Reading a minibinder's interface with xanthine dehydrogenase accessory factor

The starting design is a 75-residue minibinder that lays two helices against its target, xanthine dehydrogenase accessory factor. Every structure and outcome here comes from computation, not measurement.

Target sequence: MPLFLCDREFVSDQRWRVDMNEFYEELKKVLDLSDGDVWTETVLCGKDAGKKRILSGIFAQDEEQNERPDEKKKENREKSGCEGKSRIFRERIGRIPRLVICGGGHVSAAATKLGKMLGFEVTVLEDRPKFADHVRKAGADNVICAPFKEGLAKIGGDSDTWFVIVTRGHRYDAECLEIIVEKQNAYIGMMGSKRRVAIVKDQLEKKGIDREDLERVHTPIGLKIKAETPEEIAVSIMAEIIEVKNSREKAGGYSKELSEKLFEKKNDTKESFKEPSLKKVLATIVSRKGSAPRSVGTKMLIMEDGSITGTIGGGCVESEVMQKALLMMRKGEPVFQLCKVDMTADDAEEEGMVCGGVVEVMLEMI

Starting design: MSPFDGLDEEELMELWWQIFYLIFNLDDDDDPDFVAAAEALAEAIADALDGPFSEDDYRELRAALRDLKRRRRRR

Computed backbone of the complex, before any changes:
Amino acid sequence: MPLFLCDREFVSDQRWRVDMNEFYEELKKVLDLSDGDVWTETVLCGKDAGKKRILSGIFAQDEEQNERPDEKKKENREKSGCEGKSRIFRERIGRIPRLVICGGGHVSAAATKLGKMLGFEVTVLEDRPKFADHVRKAGADNVICAPFKEGLAKIGGDSDTWFVIVTRGHRYDAECLEIIVEKQNAYIGMMGSKRRVAIVKDQLEKKGIDREDLERVHTPIGLKIKAETPEEIAVSIMAEIIEVKNSREKAGGYSKELSEKLFEKKNDTKESFKEPSLKKVLATIVSRKGSAPRSVGTKMLIMEDGSITGTIGGGCVESEVMQKALLMMRKGEPVFQLCKVDMTADDAEEEGMVCGGVVEVMLEMI
Amino acid sequence: MSPFDGLDEEELMELWWQIFYLIFNLDDDDDPDFVAAAEALAEAIADALDGPFSEDDYRELRAALRDLKRRRRRR
Repeated sequence: MPLFLCDREFVSDQRWRVDMNEFYEELKKVLDLSDGDVWTETVLCGKDAGKKRILSGIFAQDEEQNERPDEKKKENREKSGCEGKSRIFRERIGRIPRLVICGGGHVSAAATKLGKMLGFEVTVLEDRPKFADHVRKAGADNVICAPFKEGLAKIGGDSDTWFVIVTRGHRYDAECLEIIVEKQNAYIGMMGSKRRVAIVKDQLEKKGIDREDLERVHTPIGLKIKAETPEEIAVSIMAEIIEVKNSREKAGGYSKELSEKLFEKKNDTKESFKEPSLKKVLATIVSRKGSAPRSVGTKMLIMEDGSITGTIGGGCVESEVMQKALLMMRKGEPVFQLCKVDMTADDAEEEGMVCGGVVEVMLEMI
Repeated sequence: MSPFDGLDEEELMELWWQIFYLIFNLDDDDDPDFVAAAEALAEAIADALDGPFSEDDYRELRAALRDLKRRRRRR
């Protein structure tokens, strides 16, 4: 019996790895199979520079947010942050956003279409076969036709999972919320009158569910836009989701295109006697100082043939990083380096940079 | 697929949509008795969706929905 969305028993080890291919192969497995958020850590400097590990499950706790040691005070920035000690870059790796809709009515079908347009992987749960067929025709990636309790037990959660509860009745809405509120999530929205929602929350609190978790549920669901059609209600719901998504701190991670190239495997498709797949270098901004234009976690992938995916800011930053990456791939070494790009000179202005600053970029050859 | 089976479910799905719309657009100014009636009708429609229903059942639900819409307009 395949677990549709996650393997709840899969737990990553916390082992430090030096082999980039081994690390990214394992990261792909963890992203595909583990329940809950995934974090990575990379040693930036010192004798262990370039070692990486994956934290998932109970080990992926957000203990101190993902703040850098040198973001806070100037006295923490003597001559070098790397002299005689290790710096750790810690990053939550976001997954492709998942929209999970409980209920198969007209609003659900419309929200499915909008979710697909907005780049969500869409799963719809509905216990009535004919209503499940209705939303399958709307283009959901997955439709689970089962009792809500059974279907939700197979669905994991993380900070990229968006739950929408719009079943045919309040008793099914409450059943869904009871299960969903215990999952990691980016958003929970539930249809219902204020009166009915209050009753459901009181009932669930009496069952031991944390009141603070219940108060984070978006109810009544959606933004007040005077919606009159199922499509307009779906817009109301998806607009609220967009507002929440864009109001939170962005996770590190990989765009769809970057992910496809980063995790691509070519060796098992043929018995080629030629070179294996192209080498590649992943560039990641790990710190910035001053008015640098790109955020920490921004990524660019450079292939051995010179093609690139993503951007870390353009201009001299990208030129310098690209030259270093191509050299790494040509020489086969180093497999990891931290490079500092200083944009405070006239060269930064001539290259069209808007502001001066200093960024550090880690380069990983894969 | 039988035309009668498909037609019956389409009628109940339409009722579900109409009561969904009514509940979605409730606001703080609505009479508590009206809100309670709307919620009771939504439950009756959910029950009908779970089991067999007759043409008379459908007409009763539709009439109740029409009456609720009339009450809201007169507020």

Residues named with numbers above 100 are the target's, and the rest are the binder's. Helix 1 supplies mostly nonpolar contacts: Trp17, Phe20, Ile23 and Phe24 cover a target surface that includes Val107, Met191, Ile221 and Ile233. Helix 2 presents the acidic Glu39, Glu43, Asp47 and Asp50 to a stretch of target arginines. Each variant is made from, and compared with, the best design so far, called the working design.

Q: Does the variant with Phe24→Met and Glu43→Asn enhance predicted binding to the target?

A: No, it greatly reduces predicted binding. In helix 1, methionine still reaches the target's Ile221 and Ile233, but with a flexible chain in place of a broad ring. In helix 2, neutral Asn43 gives up the salt bridge to Arg171 and the hydrogen bond to His170, which it now only grazes. Either swap could be responsible.

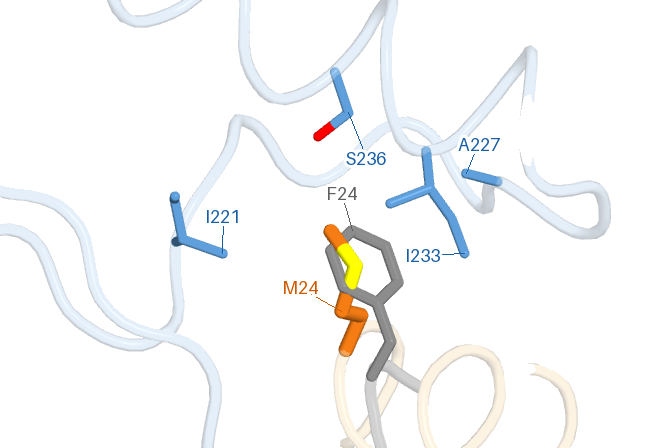
Phe24→Met, with the old side chain in gray, the new one in orange, and the target's Ile221, Ala227, Ile233 and Ser236 in blue. Dashes in these pictures mark polar contacts in a single prediction; the text goes by what most predictions agree on, which may be fewer bonds.

Q: Suppose Ile23→Leu and Glu43→Lys are present. Is this predicted to be a poorer binder?

A: Yes, a much poorer one is predicted. Ile23 rests against the target's Met191 and Gly192, whereas leucine, which branches farther from the backbone, finds no lasting contact. Lys43 loses His170 and Arg171, plausibly because a positive side chain is unwelcome beside an arginine.

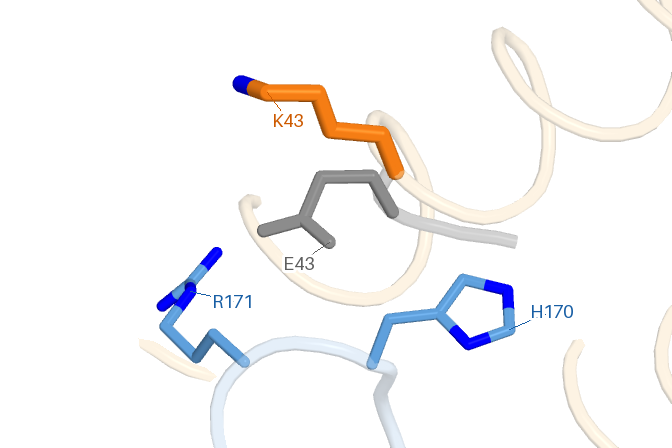
Glu43→Lys beside the target's His170 and Arg171.

Q: So if I introduce Trp16→Tyr and Ala46→Arg, does predicted binding go down?

A: Yes, it is predicted to drop sharply. In helix 1, Trp16 lies against the target's Thr167 and Arg168. Tyrosine keeps Arg168 and hydrogen bonds to its backbone, but loses Thr167. In helix 2, the small Ala46, also against Arg168, becomes a long cation that touches Tyr172 and sits near Arg171. Repulsion there may contribute.

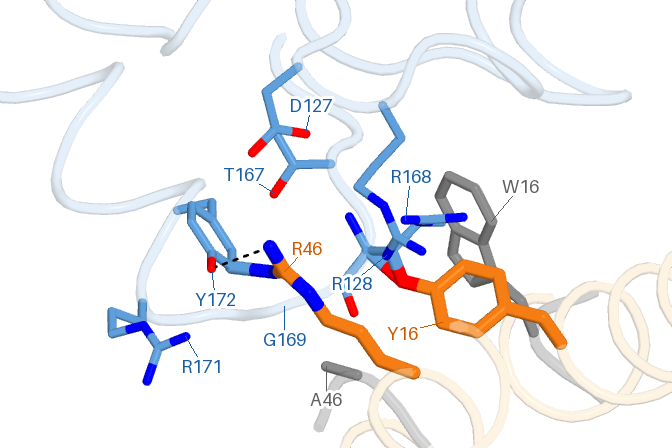
Trp16→Tyr and Ala46→Arg with target residues including Thr167, Arg168, Arg171 and Tyr172.

Q: Do Asp5→Ala and Ala46→Lys do anything to predicted binding at all?

A: Yes, they are expected to weaken it severely. The binder cannot be placed reliably, so there are no new contacts to interpret. Asp5 is a loop residue with no consistent hold on the target, which casts suspicion on the lysine, another positive charge in an arginine-rich region. Neither swap is tested alone, however.

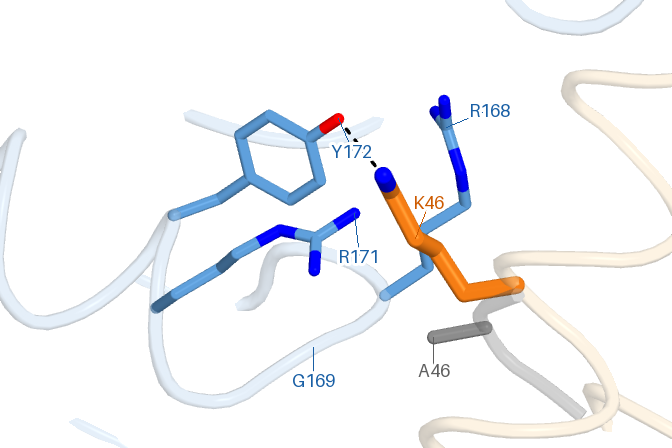
Ala46→Lys with the target's Arg168, Gly169, Arg171 and Tyr172.

Q: Does the variant with Glu39→Trp and Ala46→Glu enhance modelled binding?

A: No, modelled binding falls a long way. Glu39 hydrogen bonds to the target's Ser193 and forms salt bridges with Arg195 and Arg196, while tryptophan merely leans on Gly192 and Arg196. Glu46 gains a hydrogen bond to the His170 backbone and pairs with Arg171, as Glu43 shifts from Arg171 to Arg196. These gains may be too small to offset losing the acid at position 39.

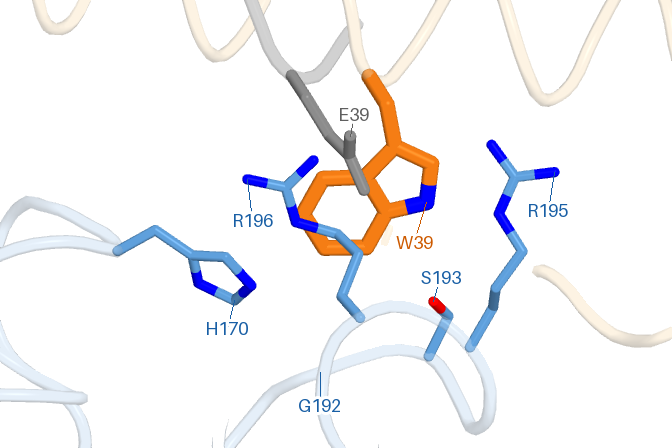
Glu39→Trp near the target's Gly192, Ser193, Arg195 and Arg196.

Q: Suppose the binder carries Glu9→Lys and Phe24→Met. Should we expect a poorer binder?

A: Yes, the prediction is for a far poorer one. Glu9, early in helix 1, touches the target's Lys130, but Lys9 settles on nothing, perhaps because like charges repel. Met24 keeps Ile233 but this time loses Ile221. Both variants containing Met24 fare badly, which suggests, without proving, that the ring matters.

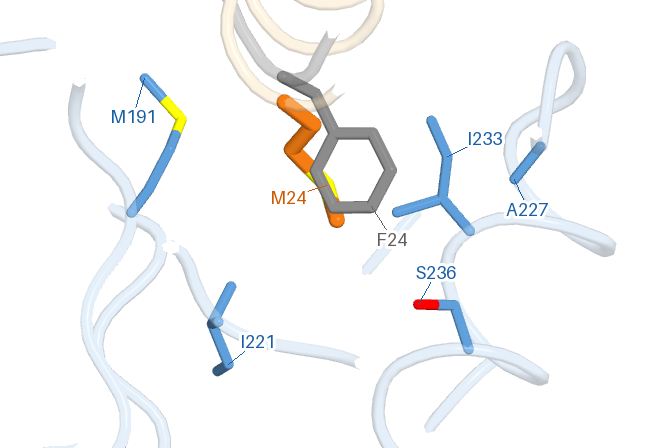
Phe24→Met among the target's Met191, Ile221, Ala227, Ile233 and Ser236.

Q: If I introduce Asn25→Asp and Leu49→Tyr, does computed binding go down?

A: Yes, computed binding drops steeply. Position 25 in helix 1 only brushes the target's Ala227, before and after. In helix 2, Tyr49 stays against Phe131 and Arg168 and touches Arg128, but the hydrogen bond from the Leu49 backbone to Arg128 is gone. Trp17 also loses Val107, Thr229 and Ile233, so the bulkier tyrosine may disturb how helix 1 sits.

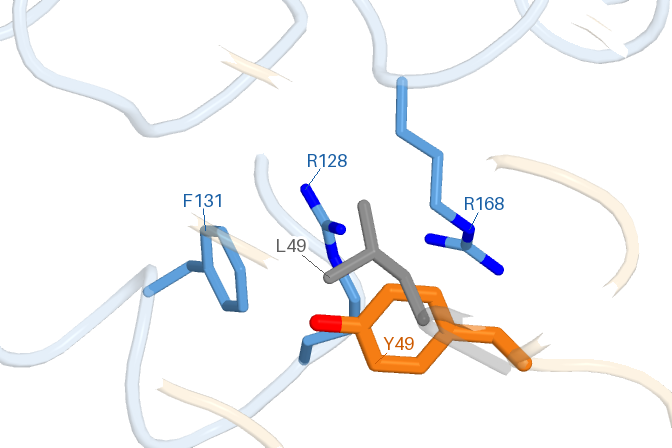
Leu49→Tyr with the target's Arg128, Phe131 and Arg168.

Q: Do Trp16→Gln and Glu39→Tyr have any effect on predicted binding?

A: Yes, they are predicted to weaken it. The smaller Gln16 retains the target's Arg168 but not Thr167. Tyr39 lies against His170 and Arg196 and hydrogen bonds to the Ser193 backbone, yet an uncharged ring cannot replace the glutamate's salt bridges. Lost surface and lost charge are both plausible causes.

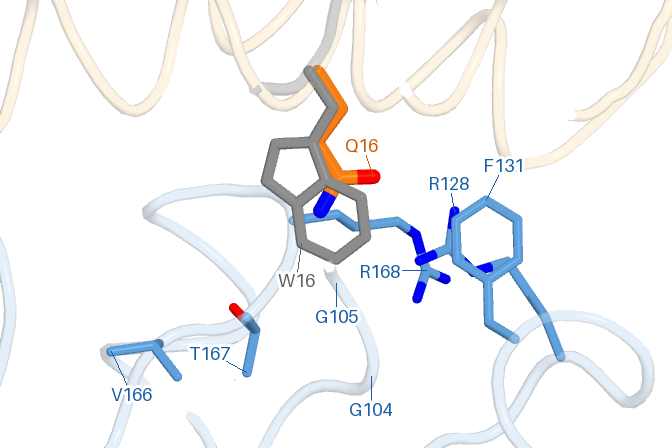
Trp16→Gln with target residues including Phe131, Val166, Thr167 and Arg168.

Q: Does the variant with Glu39→Pro and Glu43→Asp enhance expected binding?

A: No, expected binding is much reduced. No trustworthy arrangement of the complex emerges, so contacts cannot explain the result. Proline is the likelier cause, since it removes the acid facing the target's Arg195 and Arg196 and lacks the backbone NH that would help hold helix 2 together.

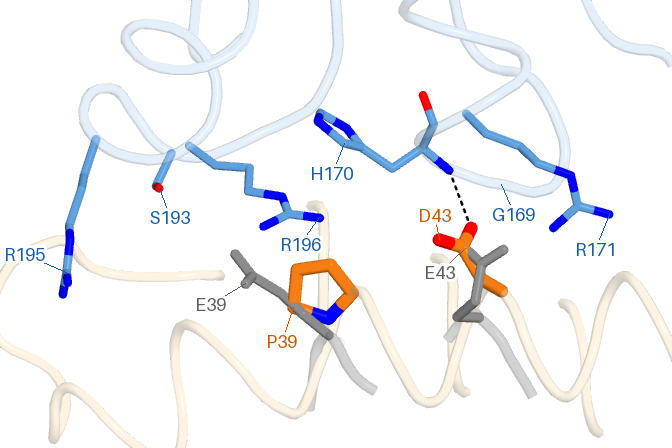
Glu39→Pro and Glu43→Asp with the target's His170, Arg171, Ser193, Arg195 and Arg196.

Q: Suppose Met13→Glu and Tyr21→Arg are present. Is the binder predicted to become poorer?

A: No, it is predicted to become better. In helix 1, Met13 touches the target's His106, Phe131 and His134. Glutamate keeps Phe131 and adds a salt bridge to Arg128, while nearby Glu10 gains one to Lys130. Arg21 rests on Glu228 as the tyrosine does, now with a complementary charge, though no salt bridge appears. Better charge matching probably outweighs the losses, which include Leu49's backbone hydrogen bond to Arg128. Neither swap can be credited alone, and both enter the working design.

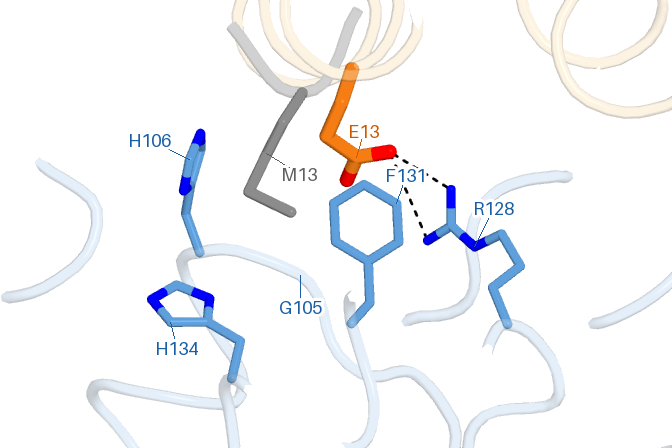
Met13→Glu among the target's His106, Arg128, Phe131 and His134.

Q: So if I now add Glu9→Ser and Phe20→Leu, does modelled binding go down?

A: Yes, modelled binding drops. Phe20 spans the target's Val107, Val166, Met191 and Ile233, whereas leucine reaches only Met191, probably leaving this nonpolar patch underfilled. Glu9 touches Phe131 in the working design, but the shorter serine just skims Lys130.

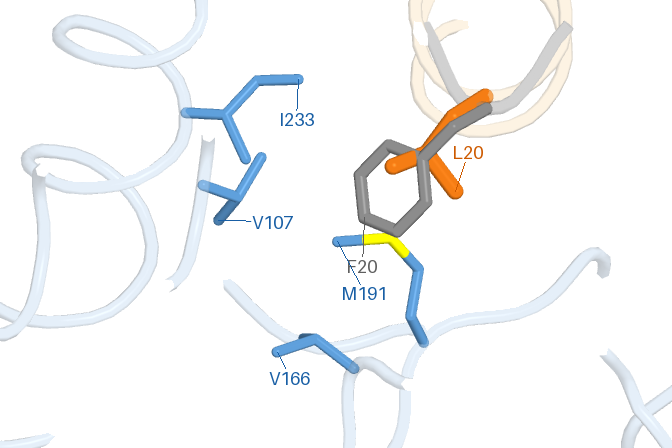
Phe20→Leu with the target's Val107, Val166, Met191 and Ile233.

Q: Do Trp16→Ala and Phe20→Tyr change computed binding at all?

A: Yes, computed binding is far weaker. In the working design, Trp16 covers the target's Arg168 and Gly169, and alanine maintains neither contact. Tyr20 keeps most of the phenylalanine's neighbours, trades Ile233 for His170 and hydrogen bonds to the Val166 backbone. Removing the large indole may be the main cost, though placing a hydroxyl in a nonpolar patch could add to it.

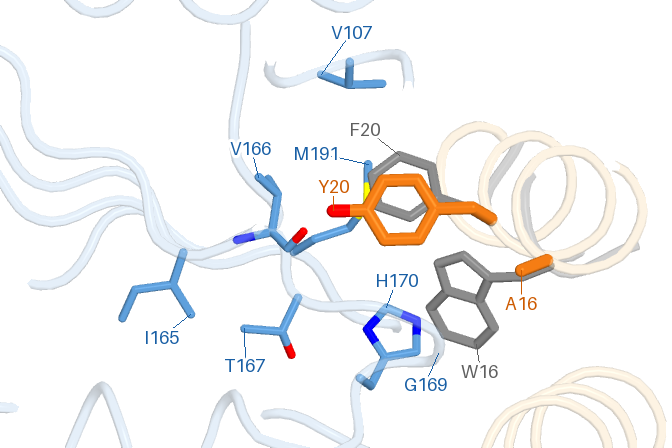
Trp16→Ala and Phe20→Tyr with target residues including Val107, Val166, Gly169, His170 and Met191.

Q: Does the variant with Glu39→Asp and Glu43→Asp enhance predicted binding?

A: Yes, it enhances predicted binding. Both side chains shorten by one carbon and stay negative. Asp39 preserves the hydrogen bond to the target's Ser193 and the salt bridge to Arg195. Glu43 pairs with Arg171 and Arg196 in the working design, and Asp43 keeps only Arg196. Val35 and Ala36 now meet Arg195, suggesting that shorter acids let helix 2 settle closer. The result also points to proline as the trouble in the earlier Asp43 variant. Both swaps join the working design.

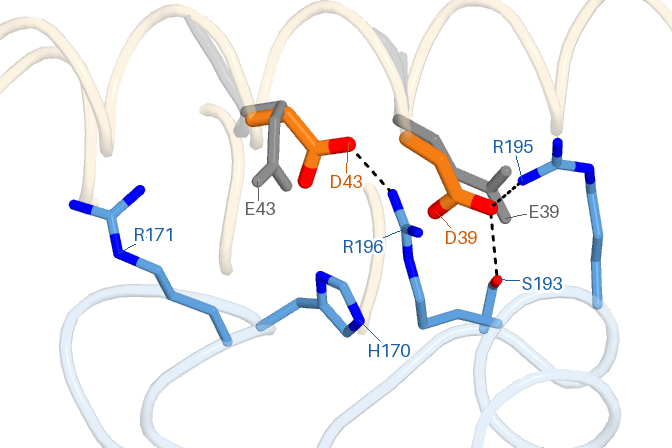
Glu39→Asp and Glu43→Asp with the target's His170, Arg171, Ser193, Arg195 and Arg196.

Q: Suppose Trp17→Lys and Phe24→Val are added. Is a poorer binder expected?

A: Yes, a much poorer one is expected. Trp17 spreads across the target's His106, Val107, Thr229, Pro230 and Ile233, of which lysine keeps only His106. Val24 holds Ile233 but falls short of Ile221 and Ser236, which the phenylalanine reaches. Thinner nonpolar packing is the likely cause, and the working design stays unchanged.

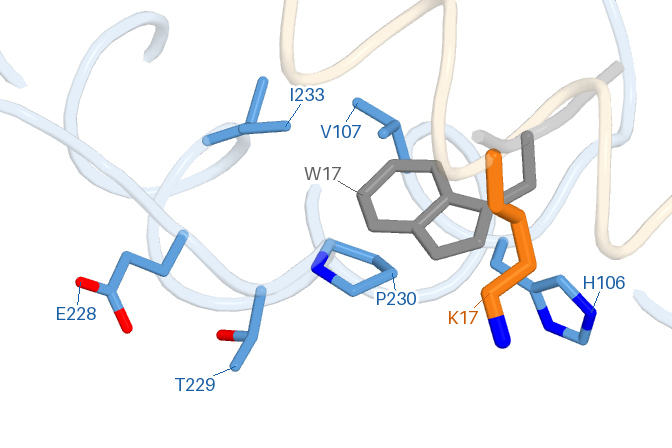
Trp17→Lys with the target's His106, Val107, Thr229, Pro230 and Ile233.

The best design overall carries Met13→Glu, Tyr21→Arg, Glu39→Asp and Glu43→Asp. It is predicted to bind far better than the starting design, and its interface is modelled with confidence.

Final design: MSPFDGLDEEELEELWWQIFRLIFNLDDDDDPDFVAAADALADAIADALDGPFSEDDYRELRAALRDLKRRRRRR

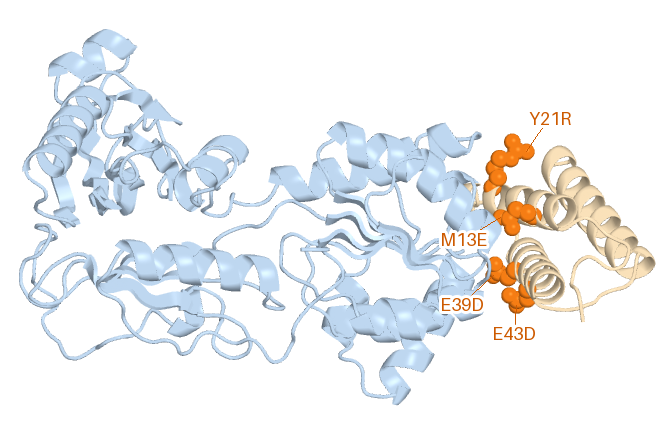
The final complex, with the target in pale blue, the binder in pale orange and the side chains that differ from the start as orange spheres.

What this target wants has to be inferred from swaps made in pairs. On helix 1, the predictions favor large aromatic side chains: Trp17, Phe20 and Phe24 over the target's nonpolar surface around Val107 and Ile233, and Trp16 against Arg168. They also favor keeping the aliphatic Ile23 by Met191 and, on helix 2, Leu49 by Arg168.

Around that core, the predictions favor complementary charge: Glu13 facing Arg128, together with Arg21 beside Glu228, and short acids at positions 39 and 43 facing Arg195 and Arg196. Asp28, Asp47 and Asp50, which are never varied, add salt bridges to the target's basic residues. The predictions argue against shrinking the aromatics, removing the acid at 39 or 43, putting proline in helix 2, or placing positive charge at binder positions 9, 43 or 46.